# Fitting an antibody Fv to the helical surface of ArsR2

This site poses a mixed chemical problem. Its helices and loops expose leucine, valine and alanine right beside arginine, lysine and glutamate, so a binder has to cover greasy surface while accommodating charges of both signs. The target is the archaeal arsenical resistance operon repressor ArsR2, possibly just one domain of it.

Target sequence: MRTDILKAMADETRLGILARLRKGEVCACKLPKLVGTTQPAVSQHLKVLSDSGLVQRRKEGTKRIYSLSPRGAKVLTAVSRW

Starting Fv: VH: QVQLVQSGAEVKKPGSSVKVSCKASGGTISNYNISWVRQAPGQGLEWMGWILASVGIANYAQKFQGRVIITADESSNTAYMELNSLKSEDTAVYYCAKGEFGELTIEKASLFFYMDIWGQGTMVTVSS VL: DIVLTQTPLSLPVSLGDQASISCRSSQSLESRGGDLRLHWYLQKPGQSPKLLIYKGSNRASGVPDRFSGSGSGTDFTLKISRVEAEDLGVYFCSQGLNFLTATFGAGTKLELK

In silico complex, binder last:
């Protein structure tokens, strides 16, 4: 549902994660330092973003690598226009 | 220079619907957030909703959820606001406006919402 | 919902006066990055609203420097250093916290004594 996508974006920590993901994929392990919080908090935020369809993940060994989904990339482009 | 030009005034009966148009010139509607704001006579401004035309996502104020439909048509470069089940308290001037969400960067992980270009307004009168 | 309370609702002035309009929010409008999510619009008689100040203190294009915005947290102020006839009208503050929705203050009518 479109409202779920917008609610997933309505948080400064999640917006920070999304902003980083616009520049390419990243290991979930690097996000706590980037957005100024703990790994458990980042994991909860990533679940919200994933459940909304904005991000996707893949495994690389023991690492969880996150990227924008195709839908997530389009939405972020739309909201970032001037 | 981007401009928003709205359709003309309308007189409607209670229970009917109205669809107001907002045509962009000097820009492409699908590149914008288009908001709708109304103002009853002698009253303040009331935000109704917005649309991101490029992705087909609309968001509505809770008060209007279920009665308002905001759409955009890229081929005519026009956004629309349809308000259903009209009542006399819906008498107002209806404005469209180009919204800005600001810049999303890693350093500033924030989005904003303000309206920098406004249409001329469309008077909708609901009377029996 | 975030409530914006403007004071005064009516501000009679003489041309050349300084004017000050207050907007108070029921919640903080500061972003984590320090930006202010409070904006000001001017609606001149018979016209559409026009953006005057965005993000607390930034003047929109073409807005003279006699207009200034300031504030922090929940308290915001719009000042006009010397009122001119073209400044008369209704001033609205507005917020767009989390970009999803917007709300407006009730408006302040700047009018001649």
């Amino acid at each position: 549902m479109r409202t779920d996508i917008l609610k997933a974006m309505a948080d400064e920590t999640r917006l920070g994660i999304l902003a980083r993901l616009r520049k390419g994929e990243v290991c979930a392990c690097k996000l706590p330092k980037l957005v100024g919080t703990t790994q458990p908090a980042v994991s909860q935020h990533l679940k919200v973003l994933s459940d909304s369809g904005l991000v996707q993940r893949r495994k690389e060994g023991t690492k969880r690598i996150y990227s924008l989904s195709p839908r997530g990339a389009k939405v972020l482009t739309a909201v970032s226009r001037w | 220079q981007v401009q928003l030009v709205q359709s003309g005034a309308e007189v409607k009966k209670p229970g009917s619907s109205v669809k107001v148009s907002c045509k962009a010139s000097g820009g492409t509607i699908s590149n914008y957030n288009i908001s709708w704001v109304r103002q009853a006579p002698g009253q303040g401004l009331e935000w109704m909703g917005w649309i991101l035309a490029s992705v087909g996502i609309a968001n509505y104020a809770q008060k209007f959820q279920g009665r308002v439909i905001i759409t955009a048509d890229e081929s005519s470069n026009t956004a629309y606001m349809e308000l259903n089940s009209l009542k006399s308290e819906d008498t107002a001037v209806y404005y469209c406006a180009k919204g800005e969400f600001g810049e999303l960067t890693i350093e500033k992980a924030s989005l904003f919402f303000y309206m920098d270009i406004w249409g001329q307004g469309t008077m909708v009168t609901v009377s029996s | 919902d975030i409530v914006l309370t403007q004071t005064p609702l009516s501000l009679p002035v003489s041309l050349g006066d300084q004017a000050s309009i207050s907007c108070r929010s029921s919640q903080s409008l500061e972003s984590r990055g320090g930006d202010l999510r409070l904006h000001w619009y001017l609606q001149k008689p018979g016209q559409s609203p026009k953006l005057l100040i965005y993000k607390g203190s930034n003047r929109a294009s073409g807005v003279p420097d006699r207009f200034s915005g300031s504030g922090s947290g929940t308290d915001f102020t719009l000042k006009i250093s010397r009122v001119e006839a073209e400044d008369l009208g209704v001033y609205f503050c507005s917020q767009g916290l989390n970009f999803l929705t917007a709300t407006f203050g009730a408006g302040t009518k700047l009018e001649l004594k």

Numbering runs sequentially along each chain, without an antibody numbering scheme. All structures and all effects on binding are computed, not measured. Each variant is built on the current lead and compared with it.

## Heavy S to K at position 110, light S to Y at position 31

Our model estimates that this pair diminishes binding. Heavy S110 in CDR-H3 hydrogen-bonds to target E12, whereas lysine only brushes target E12 and L15, forming no salt bridge. Light position 31 grazes the glutamate either way. Light R32 also loses its backbone hydrogen bond and packing with target E12, and heavy G56 its bond to target R2. Crowding around the glutamate is a plausible cause, and the starting design stays.

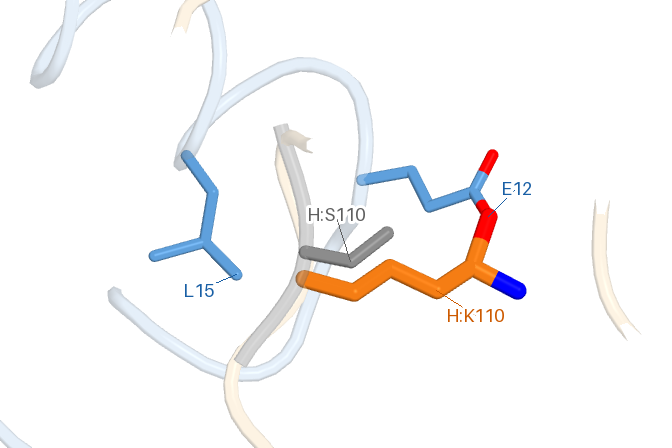
Heavy S to K at position 110 near target E12 and L15, with the old side chain gray, the new one orange and target residues blue. Each close-up shows one of several predicted models, with close polar atoms joined by dashes; the text follows the consensus of the predictions, so the two can differ.

## Heavy A to D at position 109, light S to A at position 31

Predicted binding after these changes is worse than that of the current lead. Heavy A109 rests against target L15, and aspartate replaces that contact with a negative charge near target E12. Light A31 loses serine's faint touch on the glutamate, though light R32 gains a hydrogen bond to its backbone. Repulsion is the likely problem, but the two changes aren't separated.

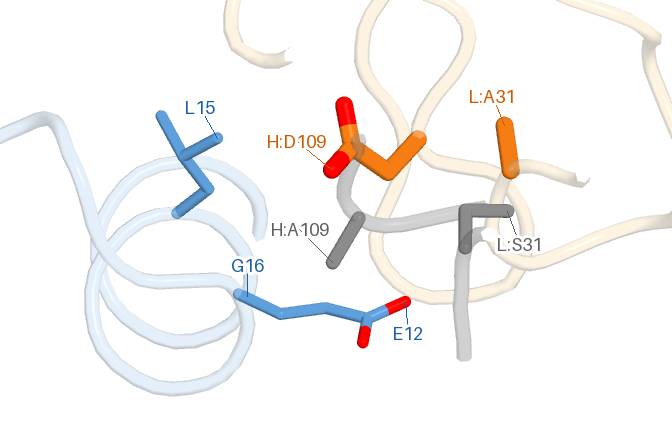
Heavy A to D at position 109 and light S to A at position 31, with target E12, L15 and G16.

## Heavy A to L at position 58

With this change, modelled binding comes out about equal to the current lead. The CDR-H2 alanine has no lasting target contact, and leucine only skims target R2 and L6. Heavy I57 picks up target V75 and heavy L104 a backbone hydrogen bond to target R22, without evident benefit. Alanine stays.

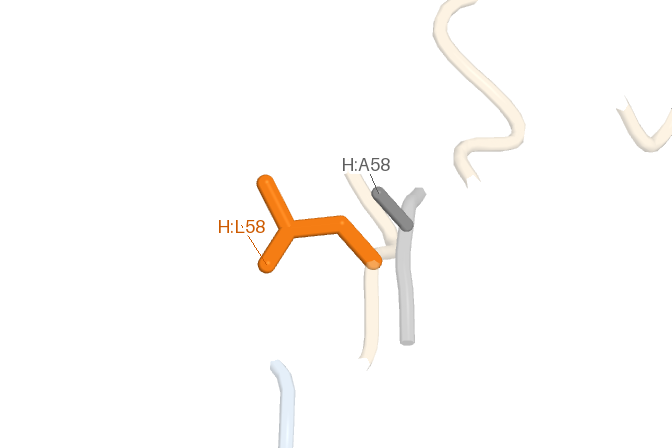
Heavy A to L at position 58, with no target residue close enough to draw.

## Heavy G to D at position 56

For predicted binding, this change is inconsequential and isn't kept. Both residues hydrogen-bond to target R2 through their backbone, which probably explains the tolerance. The new carboxylate finds no salt bridge.

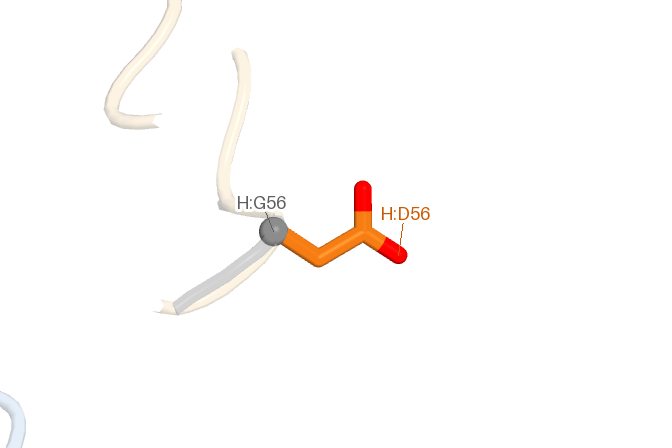
Heavy G to D at position 56, with no target residue near enough to show.

## Heavy V to E at position 55 and F to L at 101, light R to K at 37 and F to V at 99

Predicted affinity for this variant goes down. Heavy E55 swaps a backbone hydrogen bond to target R71 for a salt bridge, still lying against target K74 and V75. Heavy L101 keeps target V79 and adds W82, and light K37 preserves the bridge to target E12. However, light V99 scarcely reaches target L6, where phenylalanine covers both L6 and M9, and heavy G56 loses its bond to target R2. Lost hydrophobic cover may outweigh the gains, but no single change can be blamed.

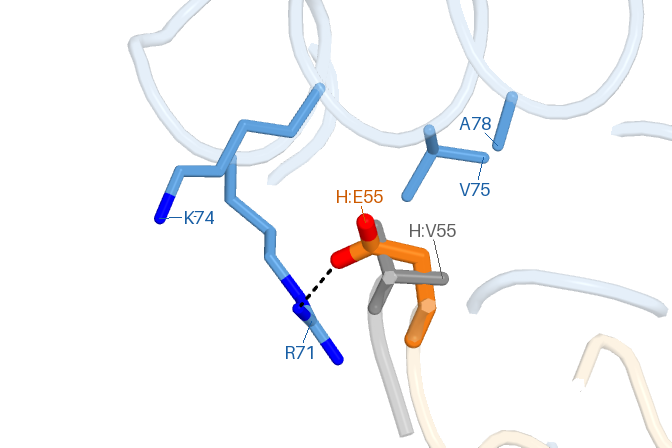
Heavy V to E at position 55, with target R71, K74, V75 and A78.

## Heavy I to V at position 57, light S to T at position 31

The model estimates that these changes weaken binding. Heavy I57 in CDR-H2 lies against target R2 and L6, while valine, one carbon shorter, holds only L6. Light T31 grazes target E12 as serine does. Reduced reach at heavy 57 is the visible difference, although threonine may contribute.

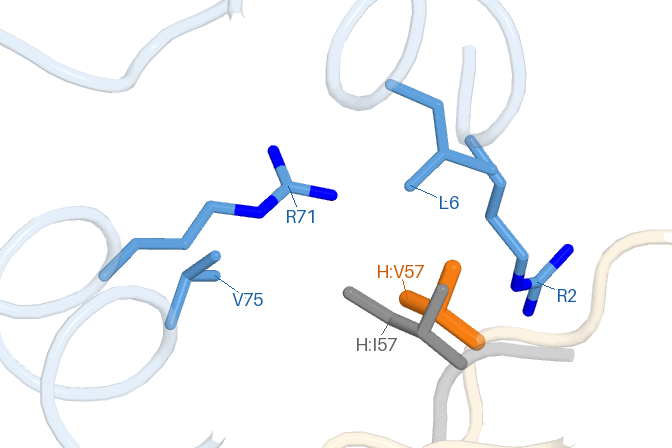
Heavy I to V at position 57, with target R2, L6, R71 and V75.

## Heavy I to L at position 57, light R to K at position 37

Computed binding after this pair is better than that of the current lead, so both changes carry forward. Leucine keeps target R2 and L6 and adds I5 and V75, while light K37 retains arginine's salt bridge to target E12. Leucine branches farther from the backbone than isoleucine, which may fit it better between the target helices. That is an inference, since lysine arrives with it.

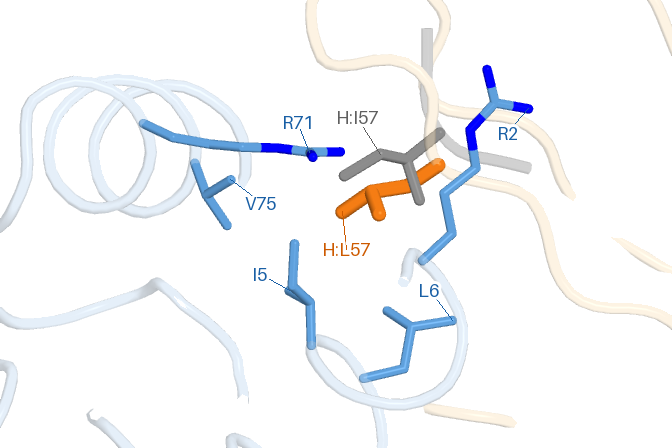
Heavy I to L at position 57, with target R2, I5, L6, R71 and V75.

## Heavy A to P at position 109

With proline here, predicted binding comes out stronger, and this variant becomes the current lead. Alanine contacts target L15, whereas the proline ring sits against target E12 without bringing a charge. Proline also restricts the backbone, so it may hold CDR-H3 in a suitable shape. The contacts alone don't explain the gain.

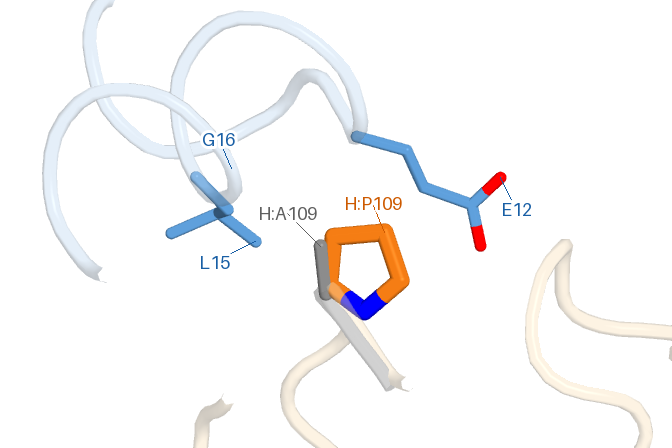
Heavy A to P at position 109, with target E12, L15 and G16.

## Heavy P to Y at position 109

For modelled binding, this change is harmful. Tyrosine keeps target E12 and adds L15 and G16, and light L100 gains target A10. Broader contact evidently isn't enough. Together with the alanine and aspartate variants, this suggests that the position prefers a compact, neutral, constrained residue. Proline stays.

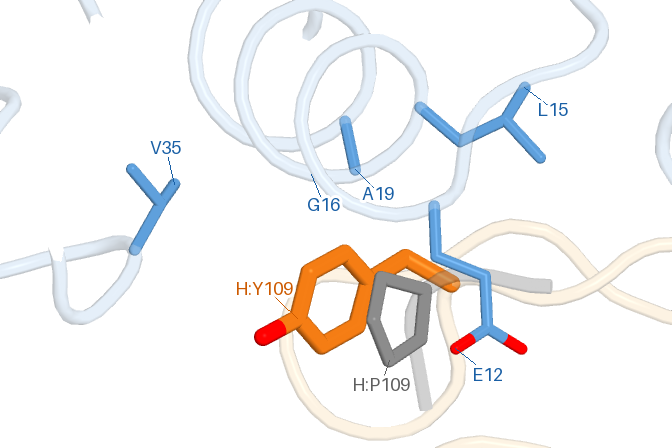
Heavy P to Y at position 109, with target E12, L15, G16, A19 and V35.

## Heavy G to S at position 56, G to L at 102 and T to I at 105, light R to K at 32

Predicted affinity for this variant drops sharply. Light K32 in CDR-L1 still touches target E12 and hydrogen-bonds to T13, but arginine's salt bridge to E12 is gone. Heavy L102 settles against target V79, which glycine only skims, and heavy positions 56 and 105 remain marginal. The missing bridge is one suspect, since lysine lacks arginine's broad guanidinium group. Replacing glycine at heavy 102 could also strain the loop.

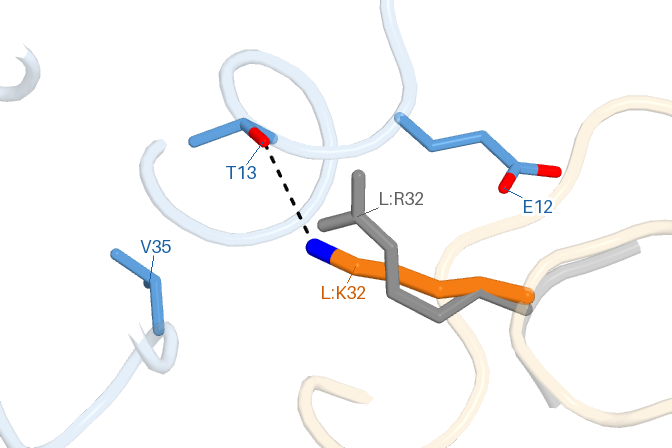
Light R to K at position 32, with target E12, T13 and V35.

## Heavy L to I at position 52, G to D at 56 and I to V at 106, light K to L at 37

Our model estimates that this set boosts binding, and all of it carries forward. Locally, little improves. Heavy I52 loosens leucine's contact with target A78, heavy D56 just brushes target R71, and heavy V106 keeps target A19 and R20. Light L37 gives up the salt bridge to target E12.

Elsewhere, heavy E100 gains a salt bridge to target R81, and heavy F101 spreads onto target A78 and S80. Heavy S110 loses its bond to target E12, heavy L57 leaves target L6, and light F99 leaves target M9. CDR-H3 may be seating better against the target's C-terminal end, but no individual change earns the credit.

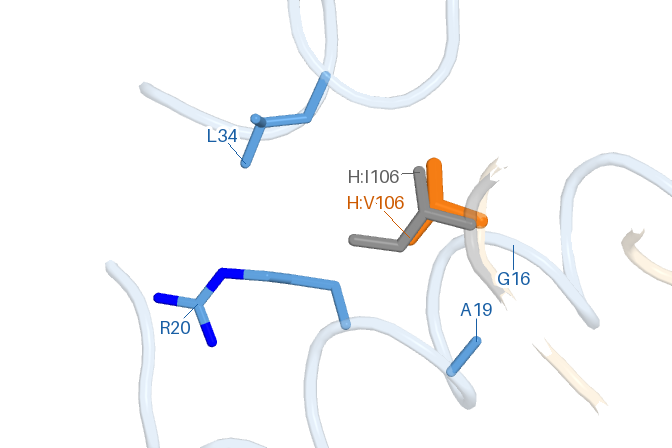
Heavy I to V at position 106, with target G16, A19, R20 and L34.

## Heavy E to D at position 103, light N to Y at position 98

Expected binding after these changes is on par with the current lead, which stays. The shorter heavy D103 largely withdraws from target R81, while light Y98 in CDR-L3 keeps target A10 and adds L15. The effects may cancel, or both may be small.

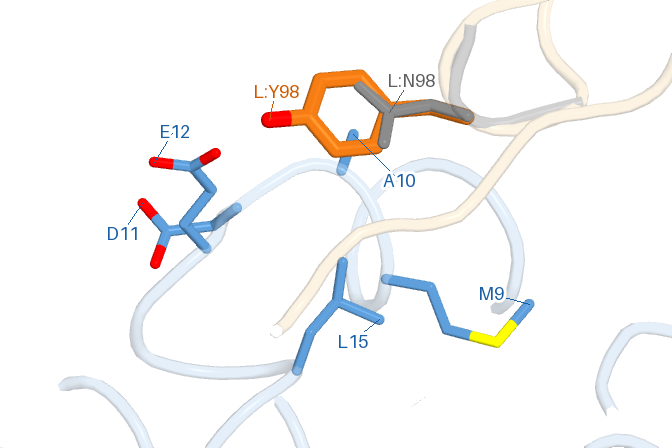
Light N to Y at position 98, with target M9, A10, D11, E12 and L15.

## Heavy L to G at position 104 and L to D at 111

With this pair, predicted binding comes out far weaker, and the model finds no reliable docking arrangement. In the current lead, heavy L104 covers target L15, A19 and S80 and shares a backbone hydrogen bond with R81. Heavy L111 covers target M9, L15 and V79. Removing one side chain and charging the other probably dismantles the interface's hydrophobic centre.

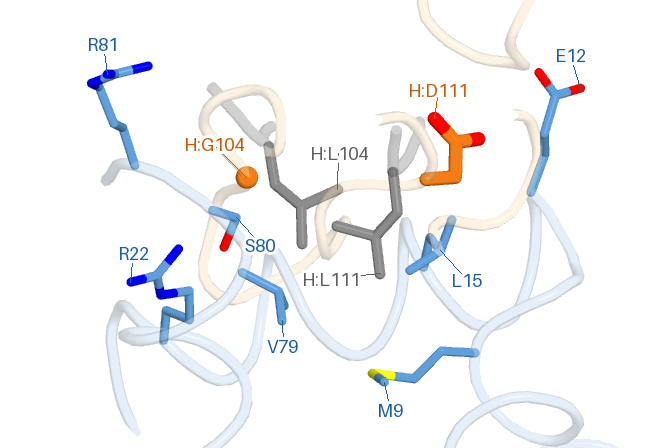
Heavy L to G at position 104 and L to D at 111, laid onto the earlier design's pose, with target M9, E12, L15, R22, V79, S80 and R81.

## Heavy I to L at position 52, light L to R at 37, N to E at 58 and F to L at 99

For computed binding, this combination is detrimental. Heavy L52 regains target A78, and light R37 restores a salt bridge to target E12. Light position 58 stays off the target, and light L99 contacts target V79 as phenylalanine now does. Meanwhile, heavy F101 loses target A78 and R81. That retreat may be the cost, and the restored bridge doesn't rescue it.

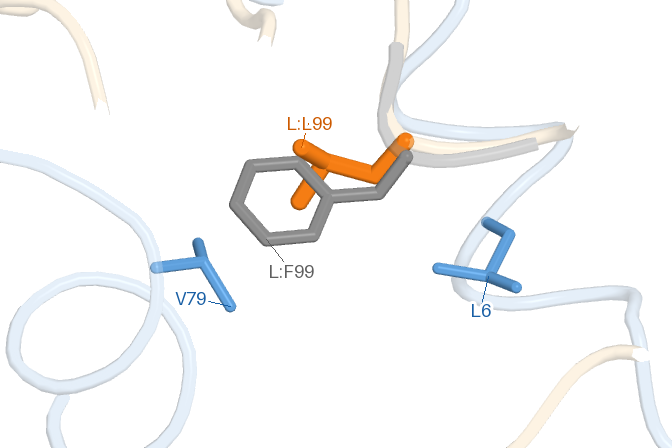
Light F to L at position 99, with target L6 and V79.

## Heavy L to N at position 104 and L to A at 111, light R to E at 32 and F to D at 99

Predicted affinity for this variant falls steeply. Heavy N104 reaches target L15 and hydrogen-bonds to its backbone, but loses A19, S80 and R81. Heavy A111 retains only target L15. Light E32 puts like charge beside target E12, and light D99 abandons target V79. Heavy F101 also slips from target A78 and S80. Lost hydrophobic cover and repulsion probably compound each other.

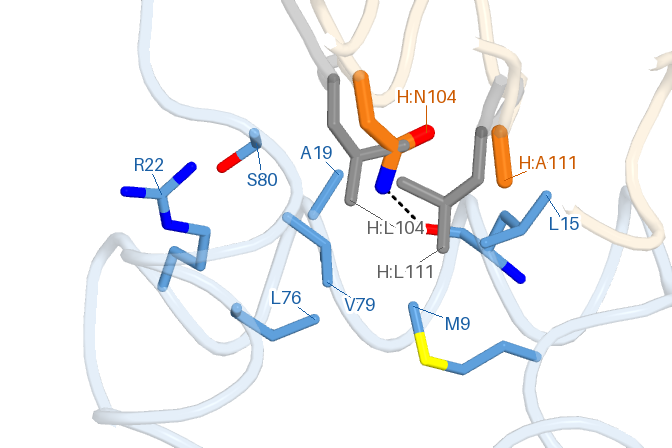
Heavy L to N at position 104 and L to A at 111, with target M9, L15, A19, R22, L76, V79 and S80.

## The resulting design

The best design overall carries heavy I52, D56, L57, V106 and P109, plus light L37. Its predicted binding is far better than the start's, and its modelled interface is confident.

Final Fv: VH: QVQLVQSGAEVKKPGSSVKVSCKASGGTISNYNISWVRQAPGQGLEWMGWIIASVDLANYAQKFQGRVIITADESSNTAYMELNSLKSEDTAVYYCAKGEFGELTVEKPSLFFYMDIWGQGTMVTVSS VL: DIVLTQTPLSLPVSLGDQASISCRSSQSLESRGGDLLLHWYLQKPGQSPKLLIYKGSNRASGVPDRFSGSGSGTDFTLKISRVEAEDLGVYFCSQGLNFLTATFGAGTKLELK

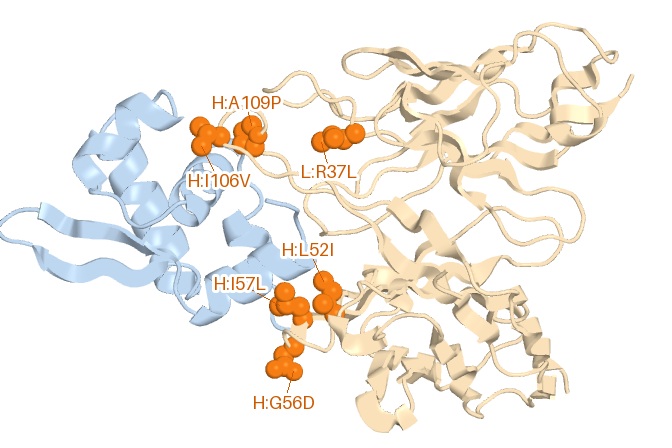
The whole final complex, with the target pale blue, the binder pale orange and side chains that differ from the start as orange spheres.

## What this target wants from a binder

The predictions favor substantial hydrophobic side chains over target M9, L15, A19 and V79, supplied by heavy F101, L104 and L111 and light F99. Heavy V55 and L57 extend that cover to target V75, while heavy W50 and light L100 meet target L6.

Around this core, they favor arginine at light 32 facing target E12, and proline at heavy 109, the only gain traced to a single change. Target R81 pairs with heavy E100 and with the CDR-H3 backbone, including heavy G102. A salt bridge from light 37 appears dispensable, and heavy 56 and 58 each tolerate the change tested alone.

The predictions argue against acids beside target E12, against shrinking heavy L104 and L111 or making them polar, and against bulk at heavy 109 merely to add contact. Most of that evidence comes from combined changes, so it is firmer for regions than for individual residues.